User: The target is the STAS/SEC14 domain-containing protein from Pontibacter qinzhouensis.

Target sequence: MAYLHSTLTRPANMLLHINNVIQMRYSASADVLTVKWPDVRGVAVPELRYAFEMMGDVLRHYDIKKLLIDSSSNATEIVPTAYLQLMEELLGTFTATRLQKVARLSASNSAKEAILTFYTSLVAGKKLKGILFSNFYVKKEAITWLTNN

Starting minibinder: MSRREEAEDILLELLIFILDGSDDIPPPLAESLKDVDEDTVIERLRYLLSGQKPLSEEIKEEIIRQARKIIRKAKAQQ

Structure prediction before any mutation:
């Protein structure tokens, strides 16, 4: 592990699988890490916490500056409190990374998803000091926003 | 903690309750809501929603409606 990270080294295009919970894909051309967000149904809190910790390690090890959180396939109308608490903890750890911009791709099919979108904006505003955050419904718009500036 | 931060914390707990989908308002939230000024919380909620560009005005009003409903339910409980 290169703890004195080389700023000249970046990952090639790759598909990462940390475990059964989270899938990460890096695009070298866009310099964006895309994380397919888990369906928390059937995932125990310790498994989810571990996946989120490994995600943090990837962000730091590869000097990731731009993150897309893809929640667009999450159809559930219910989001357990324990999951929301764990998500808040994860966002709080992002200040110890080199992230500059985080985009969240929302599902667009329900009032509850709209409430989740609003909730994530509030938590991000509280936790992501120094990191730009925005929600989107269209992946192309999210990538354009992440790669501008 | 400022009054704005208190209202914001209450709003976050209220949104968690809505997202969780439970029928019963958790006792700590119920106690916070019983003593809260509804208009103060809703005013703060409207302000925060005004900055949410991807949300339509119809959805913003629905969120406000749900927040009012829960506050009033908490105040009506014994």
């Amino acid at each position: 592990m290169a703890y004195l990270h080389s700023t000249l080294t970046r990952p090639a295009n790759m598909l990462l699988h940390i475990n059964n919970v989270i899938q990460m894909r890096y695009s070298a051309s866009a310099d964006v890490l895309t994380v397919k967000w888990p369906d928390v149904r059937g995932v125990a809190v310790p498994e989810l916490r571990y996946a989120f910790e490994m995600m943090g390690d990837v962000l730091r090890h590869y000097d990731i500056k731009k993150l897309l959180i893809d929640s667009s396939s999450n159809a559930t109308e219910i989001v357990p409190t324990a999951y929301l608490q764990l998500m808040e903890e994860l966002l709080g750890t992002f200040t110890a990374t080199r992230l500059q911009k985080v985009a969240r791709l929302s599902a667009s099919n329900s009032a509850k998803e709209a409430i989740l979108t609003f909730y994530t904006s509030l938590v991000a505003g509280k936790k992501l000091k120094g990191i730009l955050f925005s929600n989107f419904y269209v992946k192309k718009e999210a990538i354009t926003w992440l790669t501008n500036n | 903690m400022s009054r704005r931060e208190e209202a914001e914390d209450i709003l976050l707990e209220l949104l968690i309750f809505i997202l969780d989908g439970s029928d019963d308002i958790p006792p700590p939230l119920a106690e916070s809501l019983k003593d809260v000024d509804e208009d103060t919380v809703i005013e703060r909620l409207r302000y925060l929603l005004s900055g949410q560009k991807p949300l339509s005005e119809e959805i913003k009003e629905e969120i406000i409606r749900q927040a009012r409903k829960i506050i009033r339910k908490a105040k009506a409980q014994q």

Model: All structures and binding effects here are computed predictions, not measurements.

User: After L12E, L45S and I63Y, how well does the binder bind?

Model: Probably less well, so the starting design remains the reference, the best design so far. The binder's Leu12 packs against the target's Tyr119, Leu122 and Lys126. Glu12 trades that packing for a salt bridge to Lys126, but sits near the like charge of the target's Glu88. Ser45 only grazes the target's Phe118, which Leu45 covers, while Tyr63 keeps its contact with Ile115 and adds Phe118. Lost hydrophobic cover and charge repulsion may both contribute.

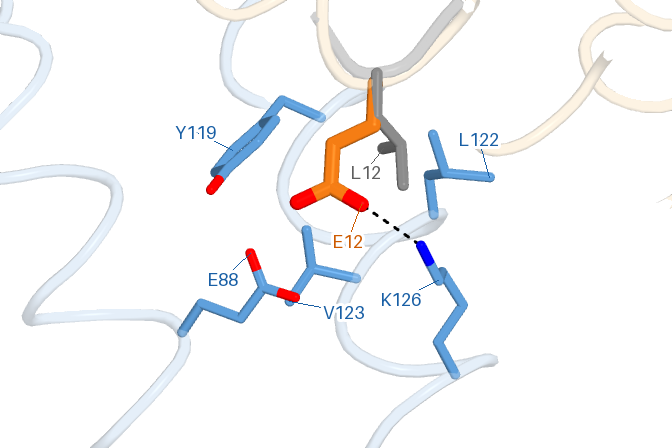
L12E near the target's Glu88, Tyr119, Leu122 and Lys126, with the old side chain gray, the new one orange and target residues blue. Each close-up shows one of several predicted models, with close polar atoms joined by dashes; the discussion ignores those that don't recur across predictions.

User: What is the expected effect of L15W with I59V?

Model: It is expected to diminish binding sharply. The binder's Leu15 lies against the target's Phe118 and Tyr119. Trp15 also reaches Ile115 and Leu122, but the binder's Leu45 and Leu48 lose Phe118, and its Ile18 loses a backbone hydrogen bond to Lys112. The large ring may be crowding out its neighbours. The shorter Val59 also loosens the contact with the target's Ala114.

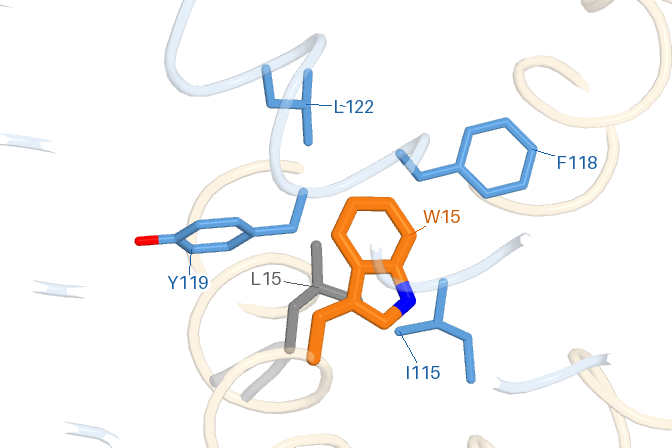
L15W among the target's Ile115, Phe118, Tyr119 and Leu122.

User: What happens to binding in the L49Y, Q52H, L55R variant?

Model: It likely falls a long way. The binder's Tyr49 and His52 still touch the target's Phe118, but the hydrogen bond from Gln52 to the target's Ser121 is gone. In the same binder loop, Leu55 rests on the target's Ala114, whereas Arg55 lies against Asn109 and Tyr137, and Pro54 loses Tyr137. The loop seems to fit less well, though no single swap can be blamed.

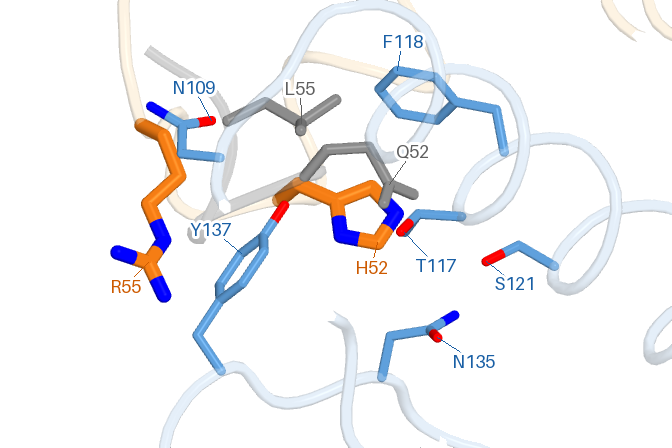
L55R and Q52H near the target's Asn109, Phe118, Ser121 and Tyr137, with the old binder laid onto the new pose.

User: Is D9A with I16T a gain-of-affinity change?

Model: No, predicted affinity is about unchanged, and the reference stays. Ala9 gives up the salt bridge between the binder's Asp9 and the target's Lys126. Thr16 keeps Ile16's contacts with the target's Thr81 and Leu84 but loses Tyr119. Neither lost contact appears essential, although a new hydrogen bond from the binder's Lys53 to the backbone of Asn135 may compensate.

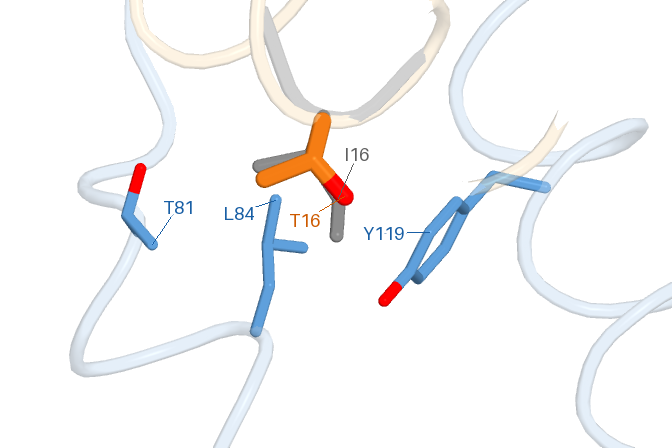
I16T beside the target's Thr81, Leu84 and Tyr119.

User: How well does it bind after D20S and G51Q?

Model: Probably less well. The binder's Asp20 hydrogen-bonds to both the side chain and backbone of the target's Thr81, while Ser20 merely brushes that area. Position 51 has no steady target contact with either residue. Losing the carboxylate's bonds is the likelier cause, though an effect of Gln51 on the binder's own shape is possible.

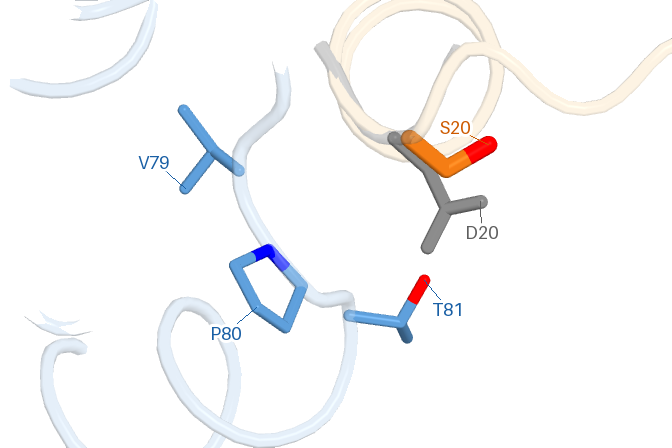
D20S next to the target's Val79, Pro80 and Thr81.

User: What should I expect from I16V with I63M?

Model: Essentially no effect on predicted binding, so neither swap is kept. The binder's Val16 touches the target's Thr81, Leu84 and Tyr119, just as Ile16 does. Met63 stays on the target's Ile115 and extends to Phe118. Both positions seem to tolerate a modest change of hydrophobic shape.

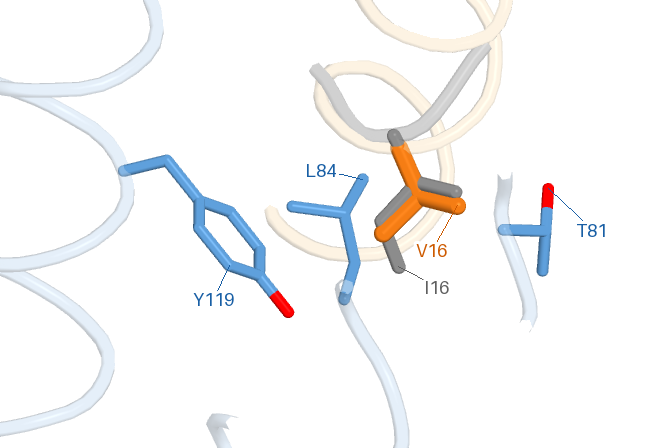
I16V with the target's Thr81, Leu84 and Tyr119.

User: What happens to binding with D9L and L19I?

Model: It likely drops steeply. The binder's Leu19 nestles among the target's Leu84, Ile115, Leu116 and Tyr119, and its backbone hydrogen-bonds to that of Val79. Ile19 keeps the packing but loses that bond, and the binder's Asp20 loses its bond to the Thr81 backbone. Leu9 drops the Lys126 salt bridge, but so does Ala9, in a variant with no net cost. That points to Ile19, whose branch close to the backbone may shift this stretch of the binder.

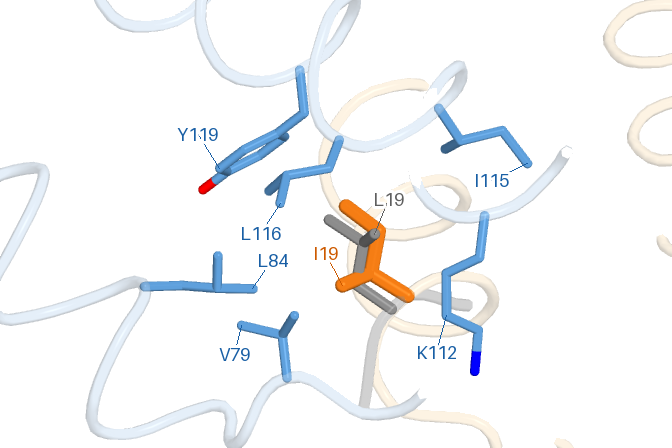
L19I among the target's Val79, Leu84, Ile115, Leu116 and Tyr119.

User: Does L19M with L49A gain affinity?

Model: No, it greatly reduces predicted affinity. The binder's Met19 occupies the same hydrophobic pocket, but its backbone bonds to the target's Lys112 instead of Val79. The bonds from the binder's Ile18 to Lys112 and from Asp20 to the Thr81 backbone disappear. Ala49 still touches the target's Phe118, with less side chain to offer. Hydrophobicity alone seems insufficient at position 19, though Ala49 may share the blame.

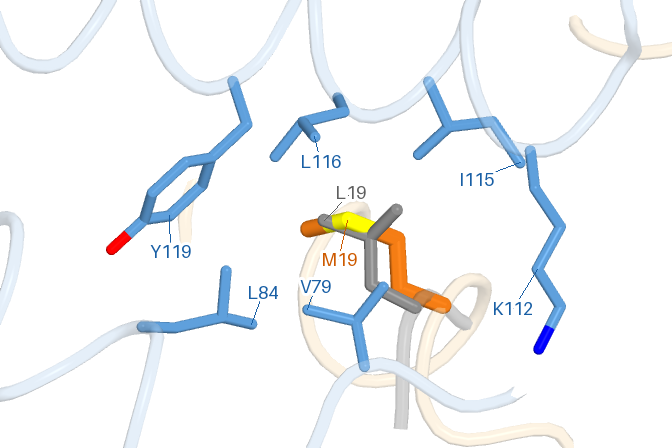
L19M among the target's Val79, Leu84, Lys112, Ile115 and Tyr119.

User: After L12V, L15F and D20P, how well does it bind?

Model: Probably far less well. The binder's Val12 loses the target's Tyr119 and picks up Val123, while Phe15 adds Ile115. Pro20 touches the target's Thr81 and Leu84 but cannot replace aspartate's hydrogen bonds, and proline can distort a helix. The binder's Ile16 and Ile18 lose contacts too. As with Trp15, an aromatic ring at position 15 accompanies a large predicted loss, but its share is unclear.

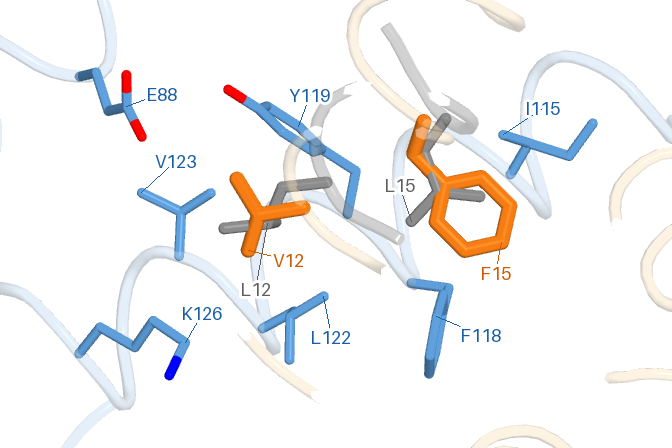
L12V and L15F near the target's Ile115, Phe118, Tyr119, Leu122 and Val123.

User: What is the expected effect of L19K with L55F?

Model: It is expected to diminish binding severely. The complex has no reliable predicted arrangement, so new contacts cannot be described. Lys19 would bring a charge into the target's hydrophobic pocket around Leu84 and Leu116, which is a plausible cause. Phe55 also adds bulk where the binder's Leu55 meets the target's Ala114.

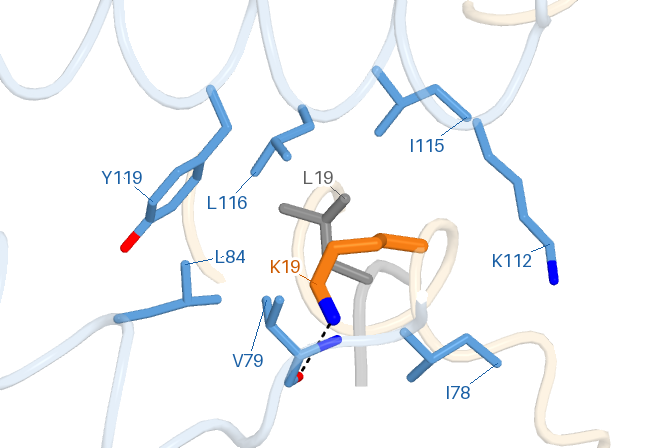
L19K with the target's Val79, Leu84, Ile115, Leu116 and Tyr119.

User: What happens in the D20E, P54A variant?

Model: Binding likely stays put, and so does the reference. The binder's Glu20 still hydrogen-bonds to the target's Thr81, though no longer to its backbone. Ala54 only skims the target's Tyr137, where Pro54 packs. Set beside the serine and proline variants, this suggests that a carboxylate reaching Thr81 matters more than its exact length.

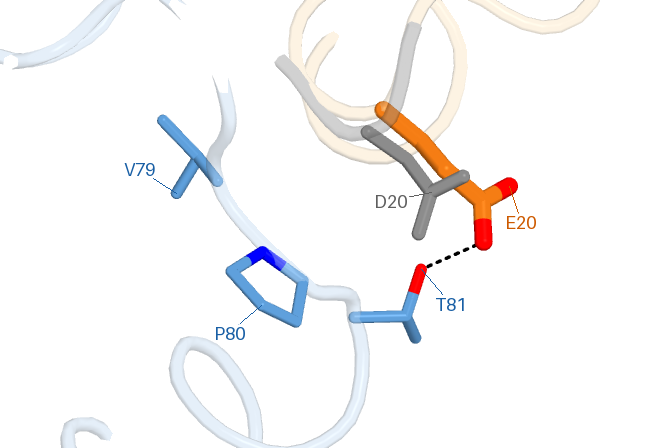
D20E next to the target's Val79, Pro80 and Thr81.

User: Is L48A with Q66E a gain in affinity?

Model: No, predicted affinity falls heavily. The binder's Leu48 spans the target's Phe118 and Leu122, while Ala48 reaches only Phe118. Gln66 has just a glancing contact with the target's Ile115, and Glu66 has no steady one. The likelier cause is a gap in the hydrophobic packing at position 48, though the added charge is not tested separately.

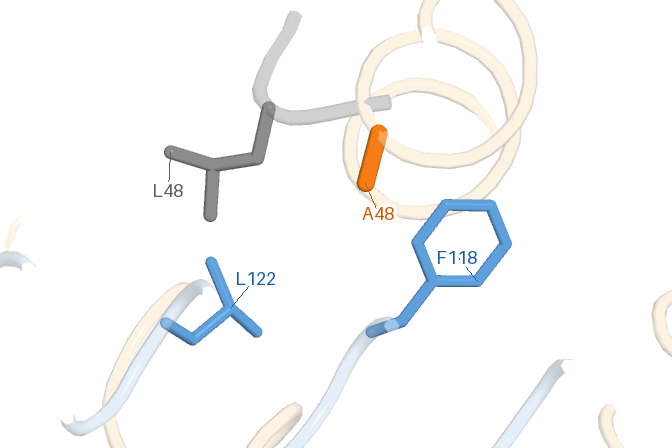
L48A beside the target's Phe118 and Leu122.

User: How well does it bind after L12I and P54V?

Model: Probably better, and this variant becomes the reference. The binder's Ile12 keeps the target's Tyr119 and Leu122 and exchanges Lys126 for Val123, making its partners more uniformly hydrophobic. Unlike Glu12 or Val12, it holds on to Tyr119. Val54 packs against the target's Tyr137, as proline does. The contact changes are small and do not show which swap brings the gain.

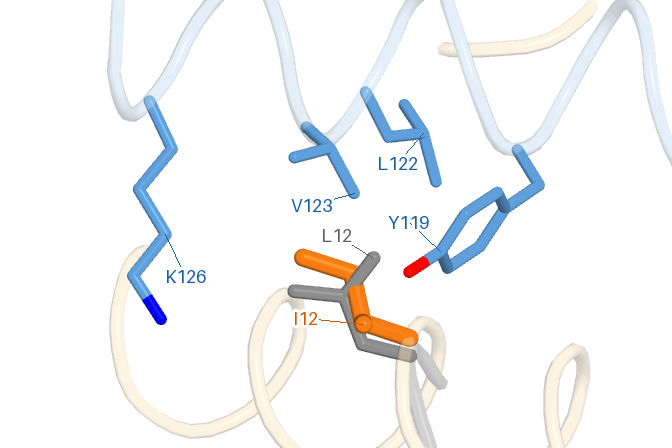
L12I among the target's Tyr119, Leu122, Val123 and Lys126.

User: What is the expected effect of I16A, V54A and A67S on this reference?

Model: They are expected to diminish binding. The binder's Ala16 loses the target's Thr81 and only brushes Leu84 and Tyr119. Ala54 still meets the target's Tyr137, and position 67 has no steady contact before or after. The binder also loses Gln52's bond to Ser121 and Ile63's contact with Phe118. Thinner packing may add up across these sites, but the cause is not isolated.

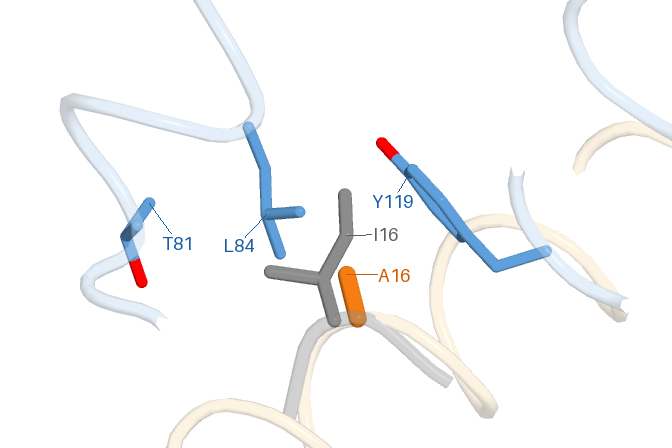
I16A beside the target's Thr81, Leu84 and Tyr119.

User: What happens to binding with L11I, I16A and I59R?

Model: It likely goes up, and all three swaps enter the reference. The binder's Ile59 packs against the target's Ala111 and Ala114. Arg59 keeps those, adds Ser110 and hydrogen-bonds to the backbone of Asn109. Arginine suits such a spot, since its long stem can pack while its tip reaches a backbone oxygen. Ile11 gains light contact with the target's Phe118 and Leu122, and Ala16 again gives up packing, evidently an affordable loss here. Arg59 is the most visible explanation, but it is not tested alone.

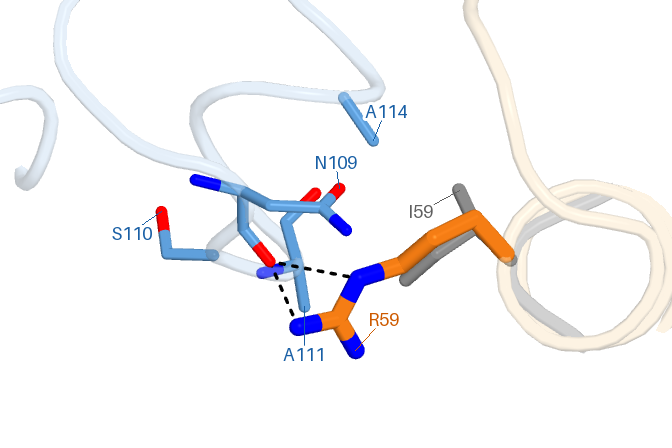
I59R with the target's Asn109, Ser110, Ala111 and Ala114.

User: Does L19E with Q52A raise affinity?

Model: No, it is predicted to reduce affinity drastically, and no dependable bound structure emerges. Glu19 would put a charge in the target pocket that the binder's Leu19 fills, and Ala52 cannot make Gln52's hydrogen bond to the target's Ser121. Together with the lysine variant, this suggests that the pocket accepts neither sign of charge.

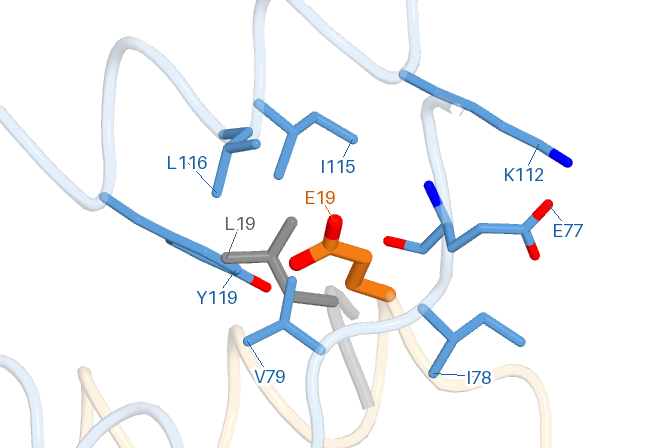
L19E with the target's Val79, Lys112, Ile115, Leu116 and Tyr119.

User: After L45R and L55F, how well does it bind?

Model: Probably much less well, so the reference stands. The binder's Arg45 still touches the target's Phe118, as Leu45 does. Phe55 keeps Leu55's contacts with the target's Ala114 and Thr117 and adds Phe118, while the binder's Arg59 loses Ser110. These changes hardly explain so large a drop. A charge within hydrophobic packing, or crowding by the ring, could be responsible.

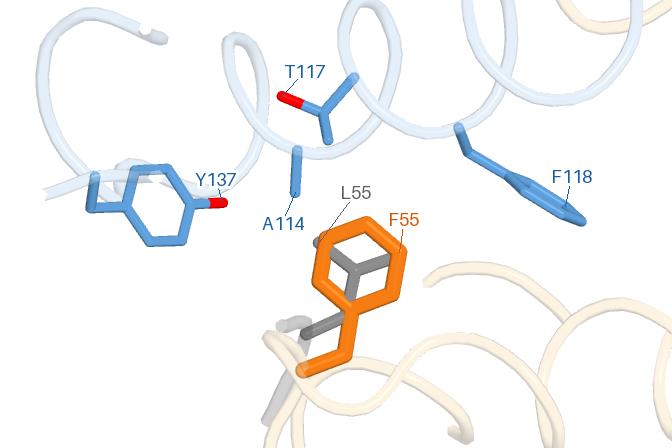
L55F near the target's Ala114, Thr117, Phe118 and Tyr137.

User: Which design is best overall, and what does this target want from a binder?

Model: The best carries L11I, L12I, I16A, P54V and I59R. It is predicted to bind far better than the start, with a confidently modelled interface.

Final sequence: MSRREEAEDIIIELLAFILDGSDDIPPPLAESLKDVDEDTVIERLRYLLSGQKVLSEERKEEIIRQARKIIRKAKAQQ

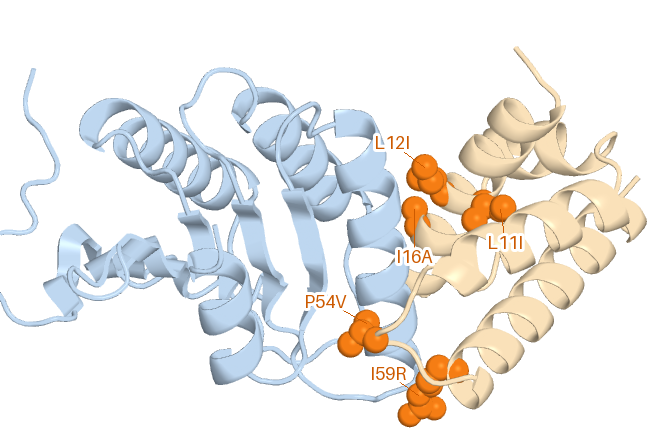
The final complex, with the target pale blue, the binder pale orange and side chains that differ from the start as orange spheres.

The predictions favor aliphatic side chains over the target's hydrophobic helix face, from Ala114 to Leu122. The binder's Leu19 looks least replaceable, filling the pocket of Leu84, Ile115, Leu116 and Tyr119 while its backbone bonds to Val79. Leucines at binder positions 15, 45, 48 and 49 surround the target's Phe118, with Leu55 on Ala114 and Ile12 on Tyr119 and Leu122.

Around that core, they favor hydrogen bonders: a carboxylate at binder position 20 for the target's Thr81, glutamine at 52 for Ser121, and arginine at 59 for the Asn109 backbone. Binder positions 9, 16 and 54 allow more freedom, and 63 accepts methionine.

Since the swaps come in groups, the cautions are inferences: avoid replacing Leu19, even with similar residues, putting aromatic rings at 15 or 55, shrinking Leu48, or placing charges at 12, 45 or 55.